Target, a bacterial superoxide reductase: MPDRRTFLKSSFAAAAAALMGTGSAEAADSSLLGSVVYTAEHPGKWTQKEGSHAPVITVEGNTVKVQTNHPMTEKHFVVRHTLVLADGVVQGSRTFNAGDPEAVSTYELPEGYTGVVIATSFCNLHDLWLTETRI

Starting nanobody binder, numbered sequentially rather than by an antibody scheme: QVQLVETGGGSVQAGDSLTLSCAASERIDKFYRLGWYRQVPGKEREPVAALWKSSPGPNYADSVEGRFTISRDNAKNTMYLRMSSLKPEDTAVYYCAALEMPNKYTYYNYWGQGTQVTVSS

In silico complex, binder last:
């Protein structure tokens, strides 16, 4: 189970086996995906909005960057990011102003952390989105 | 594929003005976002100003609002940052950037090489 993206890498494990930490326990109930919380794979009523609402996670060393490629206007903006680690641990969050030039936030991981990394991105008009990766 | 080249940087005194230009190798009106960023050595690059394709007006960082103006000239494929009332805190390397989103799954973020702005007290 590589790849590539450099992964960040390293996180999983295939298959099969039980091996992975499944992301969200929150999740837990997959009936919420695509109806209450949204992902690129389960956009529900927000089809066609994945590219502008699902947060993008970039991991470099011990730093995680979360970016939502969405305009920022007084009436329509990304309100907040949260970074969540294994077992529901909130590593950090950032609340944005509507006038901010872009919705980008950065976080430092605990030293040596491996496992799930979940970014959430809340848009005031198009609800809560999340993206999961594993390192 | 898209190349962005900043010009217009230099050394000035506090209170002065400068205008930065960012020339693009392709049509500038296709980009989902055009922006200016700056970086002080040892710190992370931070956004300064942005124009979103689908937004009525530009966005600015709080530290520059009222002093800086982002604009573009589609005929010249050039974006600008007019900086007035410059302060020593504005000293940084300034980068232009363009975000292209050709479809709902894919994006490309292009960066210029940067131009230095130095503001002396």
């Amino acid at each position: 189970m590589p790849d590539r993206r450099t992964f960040l890498k390293s996180s999983f494990a295939a298959a099969a086996a039980a091996l992975m930490g499944t992301g969200s326990a929150e999740a837990a109930d997959s009936s919420l995906l695509g109806s209450v919380v949204y992902t690129a794979e389960h956009p529900g009523k927000w089809t066609q909005k994945e590219g502008s609402h699902a947060p993008v996670i970039t991991v470099e060393g011990n730093t995680v960057k979360v970016q939502t490629n969405h305009p920022m206007t007084e009436k329509h903006f990304v309100v907040r990011h949260t970074l969540v680690l294994a077992d529901g641990v909130v590593q950090g969050s950032r609340t944005f102003n509507a006038g901010d030039p872009e919705a980008v936030s950065t976080y430092e991981l605990p030293e040596g952390y491996t496992g799930v990394v979940i970014a959430t991105s809340f848009c005031n008009l198009h609800d809560l989105w999340l993206t999961e990766t594993r390192i | 594929q898209v190349q962005l080249v900043e010009t217009g940087g230099g050394s000035v005194q506090a209170g002065d003005s400068l205008t930065l230009s960012c020339a693009a190798s392709e049509r500038i009106d296709k980009f989902y976002r055009l922006g200016w960023y700056r970086q002080v050595p040892g710190k992370e690059r931070e956004p300064v100003a942005a124009l979103w394709k689908s937004s009525p007006g530009p966005n600015y960082a709080d530290s520059v609002e009222g002093r800086f103006t982002i604009s573009r000239d589609n005929a010249k494929n050039t974006m600008y940052l007019r900086m007035s009332s410059l302060k020593p805190e504005d000293t940084a390397v300034y980068y232009c950037a363009a975000l292209e989103m050709p479809n709902k799954y894919t994006y490309y973020n292009y960066w210029g090489q940067g131009t230095q702005v130095t503001v002396s007290s």

All structures and effects on binding here are computed rather than measured, and reflect how a prediction rates each interface.

## Positions 32 and 56

Do Y to R at position 32 and P to L at position 56 give better predicted affinity than the template, meaning the best binder so far? No, far poorer. In the template, Y32 of CDR1 rests against target N69 and hydrogen bonds to its backbone, while P56 of CDR2 grazes target T73. The candidate has no reliable placement on the target. Losing the aromatic ring may matter, but the edits cannot be separated.

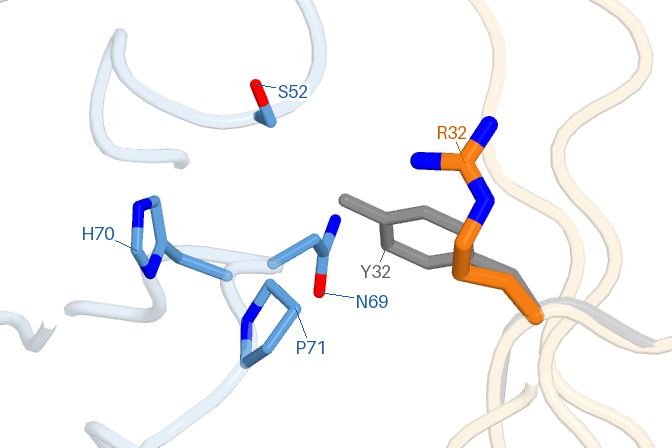
Y to R at position 32 on the template's pose near target N69 and P71, with old side chains gray, new ones orange and target residues blue. Each close-up shows one of several predicted models, with close polar atoms joined by dashes; the discussion ignores those that don't recur across predictions.

## Positions 54 and 55

If S to E at position 54 and S to A at position 55 were made, would predicted binding suffer? No, it would improve greatly. These CDR2 residues only brush target P71 and T73, before and after, so their own contacts do not explain the gain. Elsewhere, binder Y32 trades its hydrogen bond to target N69 for packing on P71, binder M101 reaches target N69, and binder N59 loses some contact with target M72 and G99. The loops may simply settle better. Both edits enter the template.

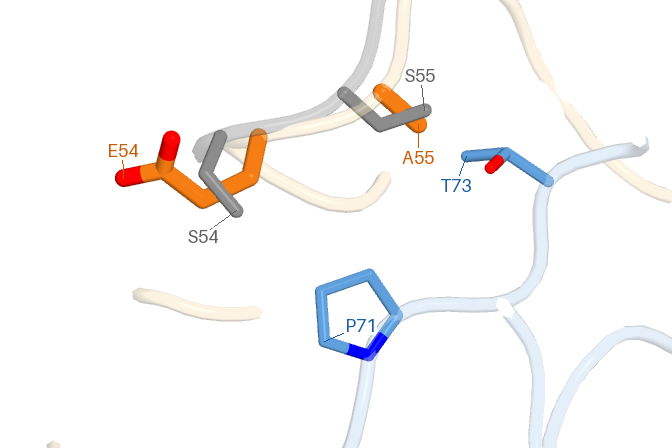
S to E at position 54 and S to A at position 55, with target P71 and T73.

## Positions 52 and 109

Are W to N at position 52 and N to T at position 109 expected to enhance or reduce affinity? To reduce it sharply. W52 in CDR2 lies against target N69, H70, P71 and E102 and hydrogen bonds to the P101 backbone, whereas N109 in CDR3 just skims target Q67. No dependable complex emerges. The lost tryptophan is the likelier cause, since asparagine cannot cover such a broad surface.

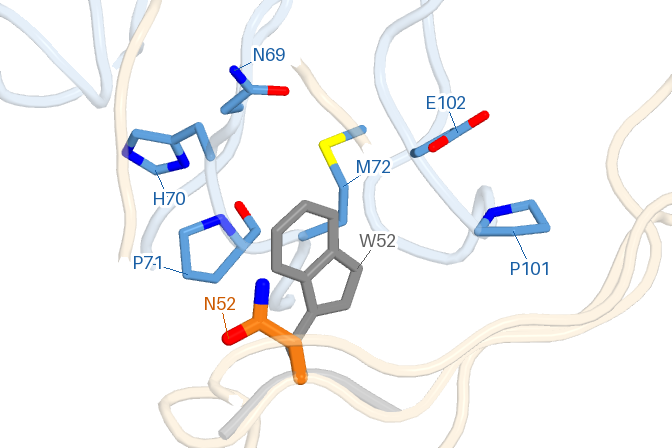
W to N at position 52 on the template's pose, with target N69, H70, P71, P101 and E102.

## Positions 104 and 108

Do K to P at position 104 and Y to T at position 108 give better predicted affinity than the template? Yes, better. In CDR3, K104 packs against target Q48 and E50 and forms a salt bridge with E50. Proline gives up E50 but keeps Q48 and a backbone hydrogen bond with target G51. Binder position 108 has no lasting contact either way.

Binder Y105 now covers target E50 and binder P47 reaches target V104, while binder M101 leaves target N69. Proline may steady the loop, though neither edit is isolated. Both are carried forward.

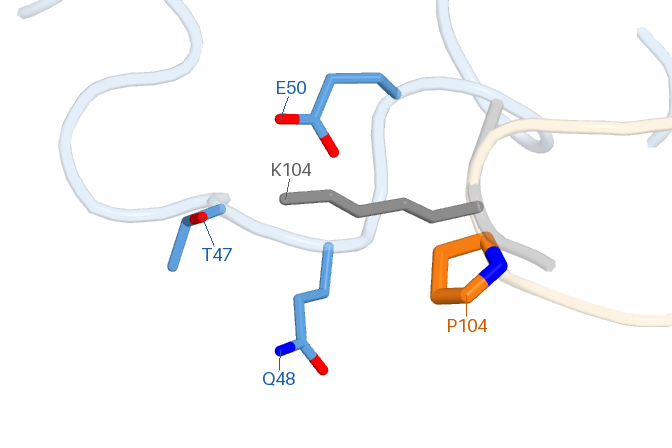
K to P at position 104, with target T47, Q48 and E50.

## Positions 52 and 99

If W to L at position 52 and L to F at position 99 were made, would predicted binding suffer? Yes, severely. Binder W52 spans target N69 to P71 and reaches P101 and E102, and L99 in CDR3 also leans on N69. The candidate finds no convincing fit. Leucine lacks tryptophan's flat ring and hydrogen bond donor, while phenylalanine could crowd N69, so either might be responsible.

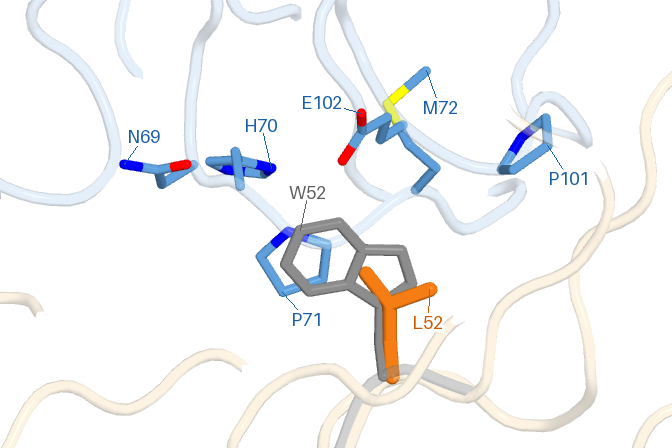
W to L at position 52 on the template's pose, with target N69, H70, P71, P101 and E102.

## Positions 99 and 105

Are L to F at position 99 and Y to F at position 105 expected to strengthen or weaken binding? To weaken it greatly. Binder L99 sits against target N69 and binder Y105 against target Q48 and E50, but the candidate's placement is too uncertain to read. Position 105 loses only a hydroxyl, so suspicion falls on the bulkier F99, shared with the previous candidate but never tried alone.

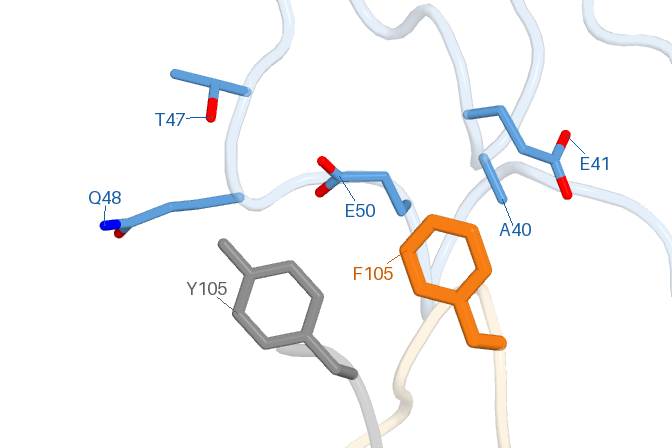
Y to F at position 105 on the template's pose, with target Q48 and E50.

## Position 59

Does N to V at position 59 give better predicted affinity than the template? No, much poorer. N59 in CDR2 hydrogen bonds to the backbone of target M72 and D100 and nestles against G99 and D100. With valine, no trustworthy complex forms. The exposed backbone here probably needs a compact polar partner, and valine's side chain cannot hydrogen bond.

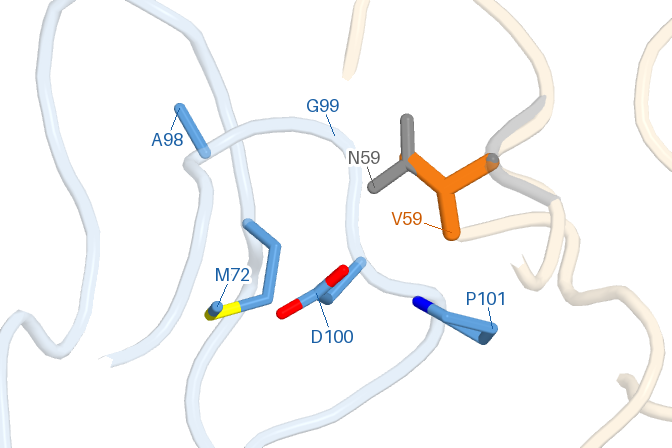
N to V at position 59 on the template's pose, with target M72, G99 and D100.

## Position 101

If M to P at position 101 were made, would predicted binding suffer? Yes, it would. M101 in CDR3 touches target G51, and proline holds no steady contact. Binder P104 also loses target Q48 and its backbone bond to G51, and binder P47 leaves target V104. New hydrogen bonds from binder N59 to the target A98 and G99 backbone do not compensate. Proline here probably bends CDR3 away from the target.

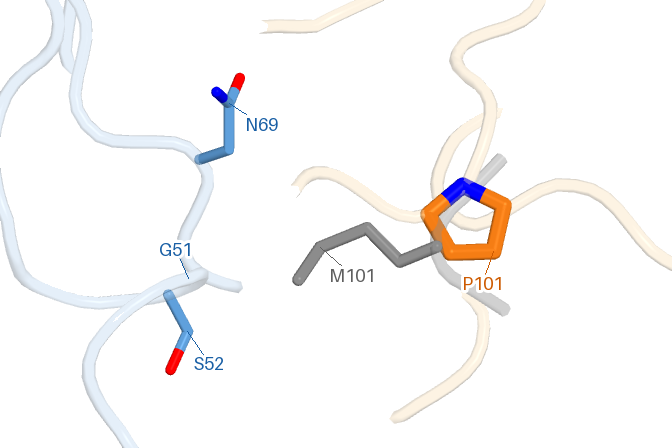
M to P at position 101, with target G51, S52 and N69.

## Position 109

Is N to E at position 109 expected to enhance or reduce affinity? To enhance it. Both side chains only graze target Q67, and the one new feature, framework E44 approaching the like-charged target E108, would ordinarily be unfavorable. The contacts leave this gain unexplained. The edit joins the template.

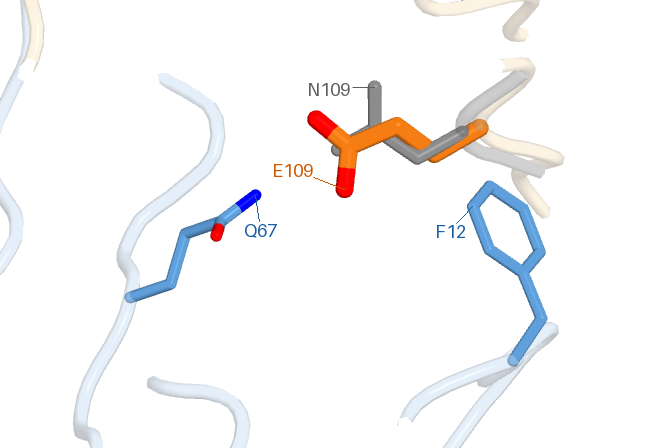
N to E at position 109, with the old binder laid onto the new pose near target F12 and Q67.

## Position 50

Does A to L at position 50 give better predicted affinity than the template? No, far poorer. The methyl group of A50 in CDR2 sits against target P101, and the leucine candidate has no credible docking arrangement. There is probably too little room for a larger side chain, even a hydrophobic one.

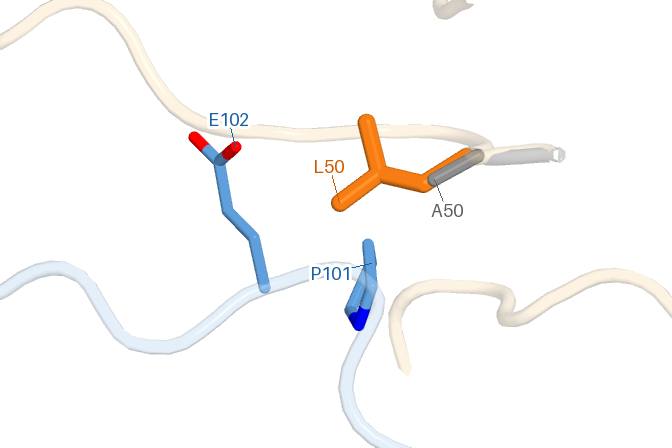
A to L at position 50 on the template's pose, with target P101 and E102.

## Positions 108 and 110

If T to R at position 108 and Y to I at position 110 were made, would predicted binding suffer? No, it would hold about steady. Binder T108 only brushes target P2, and R108 makes no lasting contact, nor does either residue at 110. Binder E109 gains a hydrogen bond to target Q67 without evident benefit. This end of CDR3 seems tolerant, and the template stays.

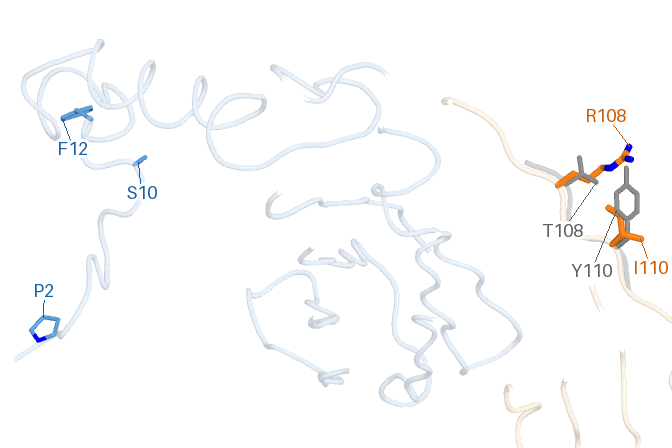
T to R at position 108 and Y to I at position 110, with target P2, S10 and F12.

## Positions 104 and 105

Are P to M at position 104 and Y to W at position 105 expected to raise or lower affinity? To lower it. Binder M104 still meets target Q48 but lacks the backbone bond to G51 that both proline and lysine make. Binder W105 leaves tyrosine's place on target Q48 and E50 and merely skims T6, F7 and A40. Either loss could account for the decline.

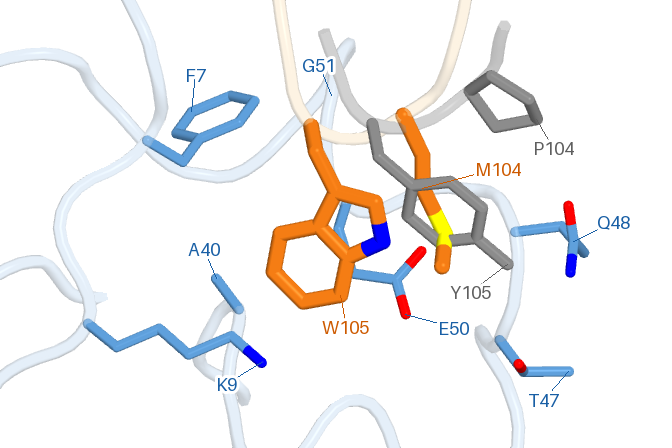
P to M at position 104 and Y to W at position 105, with target F7, A40, Q48, E50 and G51.

## Positions 59 and 108

Do N to K at position 59 and T to V at position 108 give better predicted affinity than the template? No, much poorer. Binder K59 keeps the bond to the target M72 backbone but exchanges G99 and D100 for P101. Binder V108 loses a faint touch on target P2. The binder shifts, its Y32 moving from target P71 to N69 and its framework Y37 no longer packing against target E102. Since position 108 seems tolerant, the long lysine is the likelier cause.

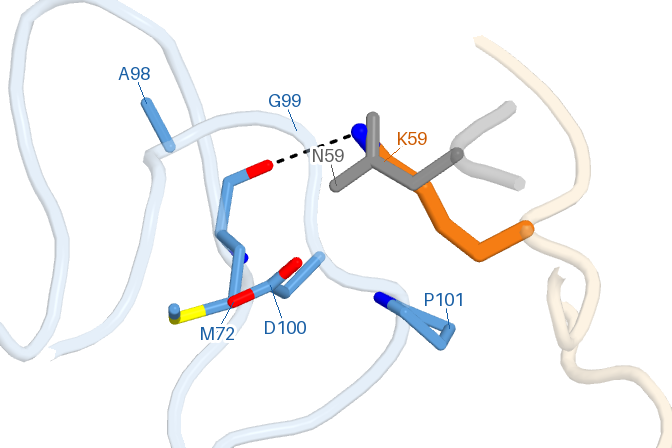
N to K at position 59, with target M72, G99, D100 and P101.

## Position 110

If Y to R at position 110 were made, would predicted binding suffer? No, it would stay about level. Neither side chain keeps hold of the target, which probably explains why swapping a ring for a positive charge matters so little. The template is unchanged.

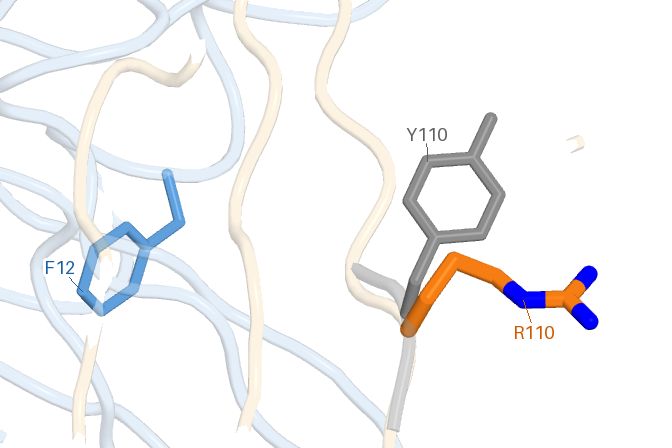
Y to R at position 110, with target F12.

## Positions 32 and 50

Are Y to F at position 32 and A to K at position 50 expected to enhance or reduce affinity? To reduce it greatly. The binder changes position, with F32 lying on target G51, S52 and N69 instead of P71. Binder K50 replaces alanine's packing on target P101 with a hydrogen bond to its backbone and a salt bridge to E102. However, binder R33 loses its own salt bridge to target E102, and binder Y37 its packing there. Crowding at position 50 would fit the leucine result, though F32 may contribute.

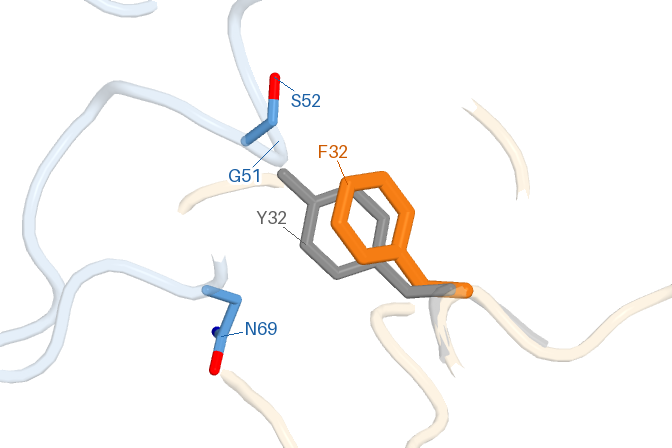
Y to F at position 32, with the old binder laid onto the new pose near target G51, S52 and N69.

## Positions 105 and 107

Do Y to Q at position 105 and Y to N at position 107 give better predicted affinity than the template? No, poorer. Binder Q105 gives up target Q48 and E50 and hardly reaches A40 and V56. Binder N107 keeps target V56 and adds Q67 and a hydrogen bond to N69. Yet the binder slides, and its M101 and P104 both lose target G51. The new polar contacts apparently cannot replace the original seating of CDR3.

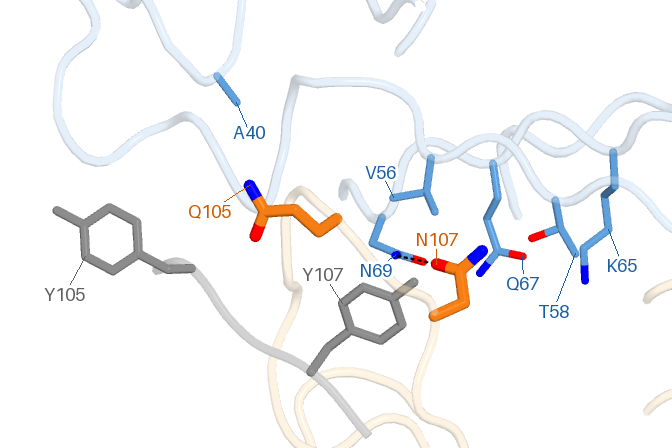
Y to Q at position 105 and Y to N at position 107, with the old binder laid onto the new pose near target A40, V56, Q67 and N69.

## Positions 106 and 107

If T to S at position 106 and Y to F at position 107 were made, would predicted binding suffer? No, it would be roughly unchanged. Binder S106 loses threonine's contact with target R4, while binder F107 rests on target V56 just as tyrosine does. Both the R4 contact and the tyrosine hydroxyl seem dispensable. The template stays.

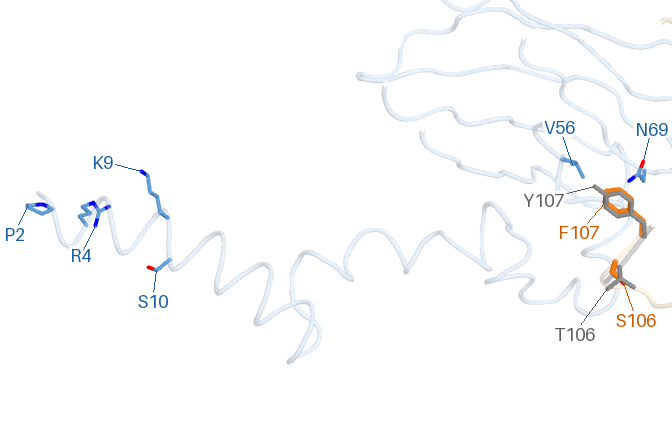
T to S at position 106 and Y to F at position 107, with target R4 and V56.

## What the target wants

The best design carries E54, A55, P104, T108 and E109, and is predicted to bind far better than the start, with a confidently modelled interface.

Its sequence is: QVQLVETGGGSVQAGDSLTLSCAASERIDKFYRLGWYRQVPGKEREPVAALWKEAPGPNYADSVEGRFTISRDNAKNTMYLRMSSLKPEDTAVYYCAALEMPNPYTYTEYWGQGTQVTVSS

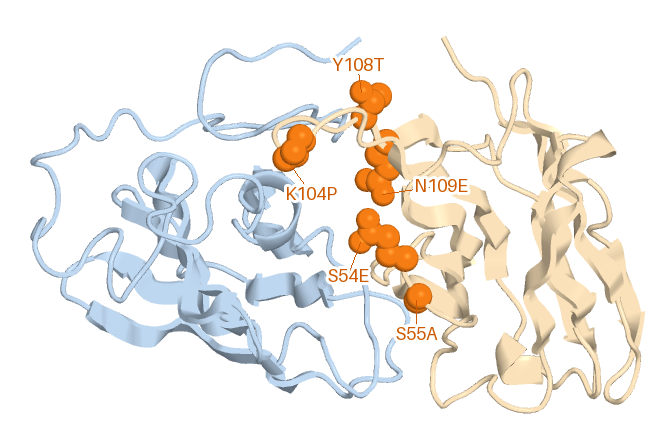
The final complex, with the target pale blue, the binder pale orange and side chains that differ from the start as orange spheres.

The predictions favor a close fit against the target loops at N69 to M72 and G99 to E102. Single edits support a small binder residue at 50 and a compact hydrogen bonding asparagine at 59. Paired edits suggest keeping the broad ring of W52, along with Y32 and L99. Binder R33 and Y37, never edited, supply a salt bridge and a hydrogen bond to target E102.

In CDR3, the predictions favor M101 and P104 holding target G51, Y105 over target Q48 and E50, and an aromatic ring at 107 on target V56. Binder E54 with A55, and E109, help for reasons their contacts do not show, while positions 106, 108 and 110 appear permissive. The modelled outcomes argue against bulk at binder position 50 and probably 99, proline at 101, and new polar contacts that come at the cost of shifting the binder.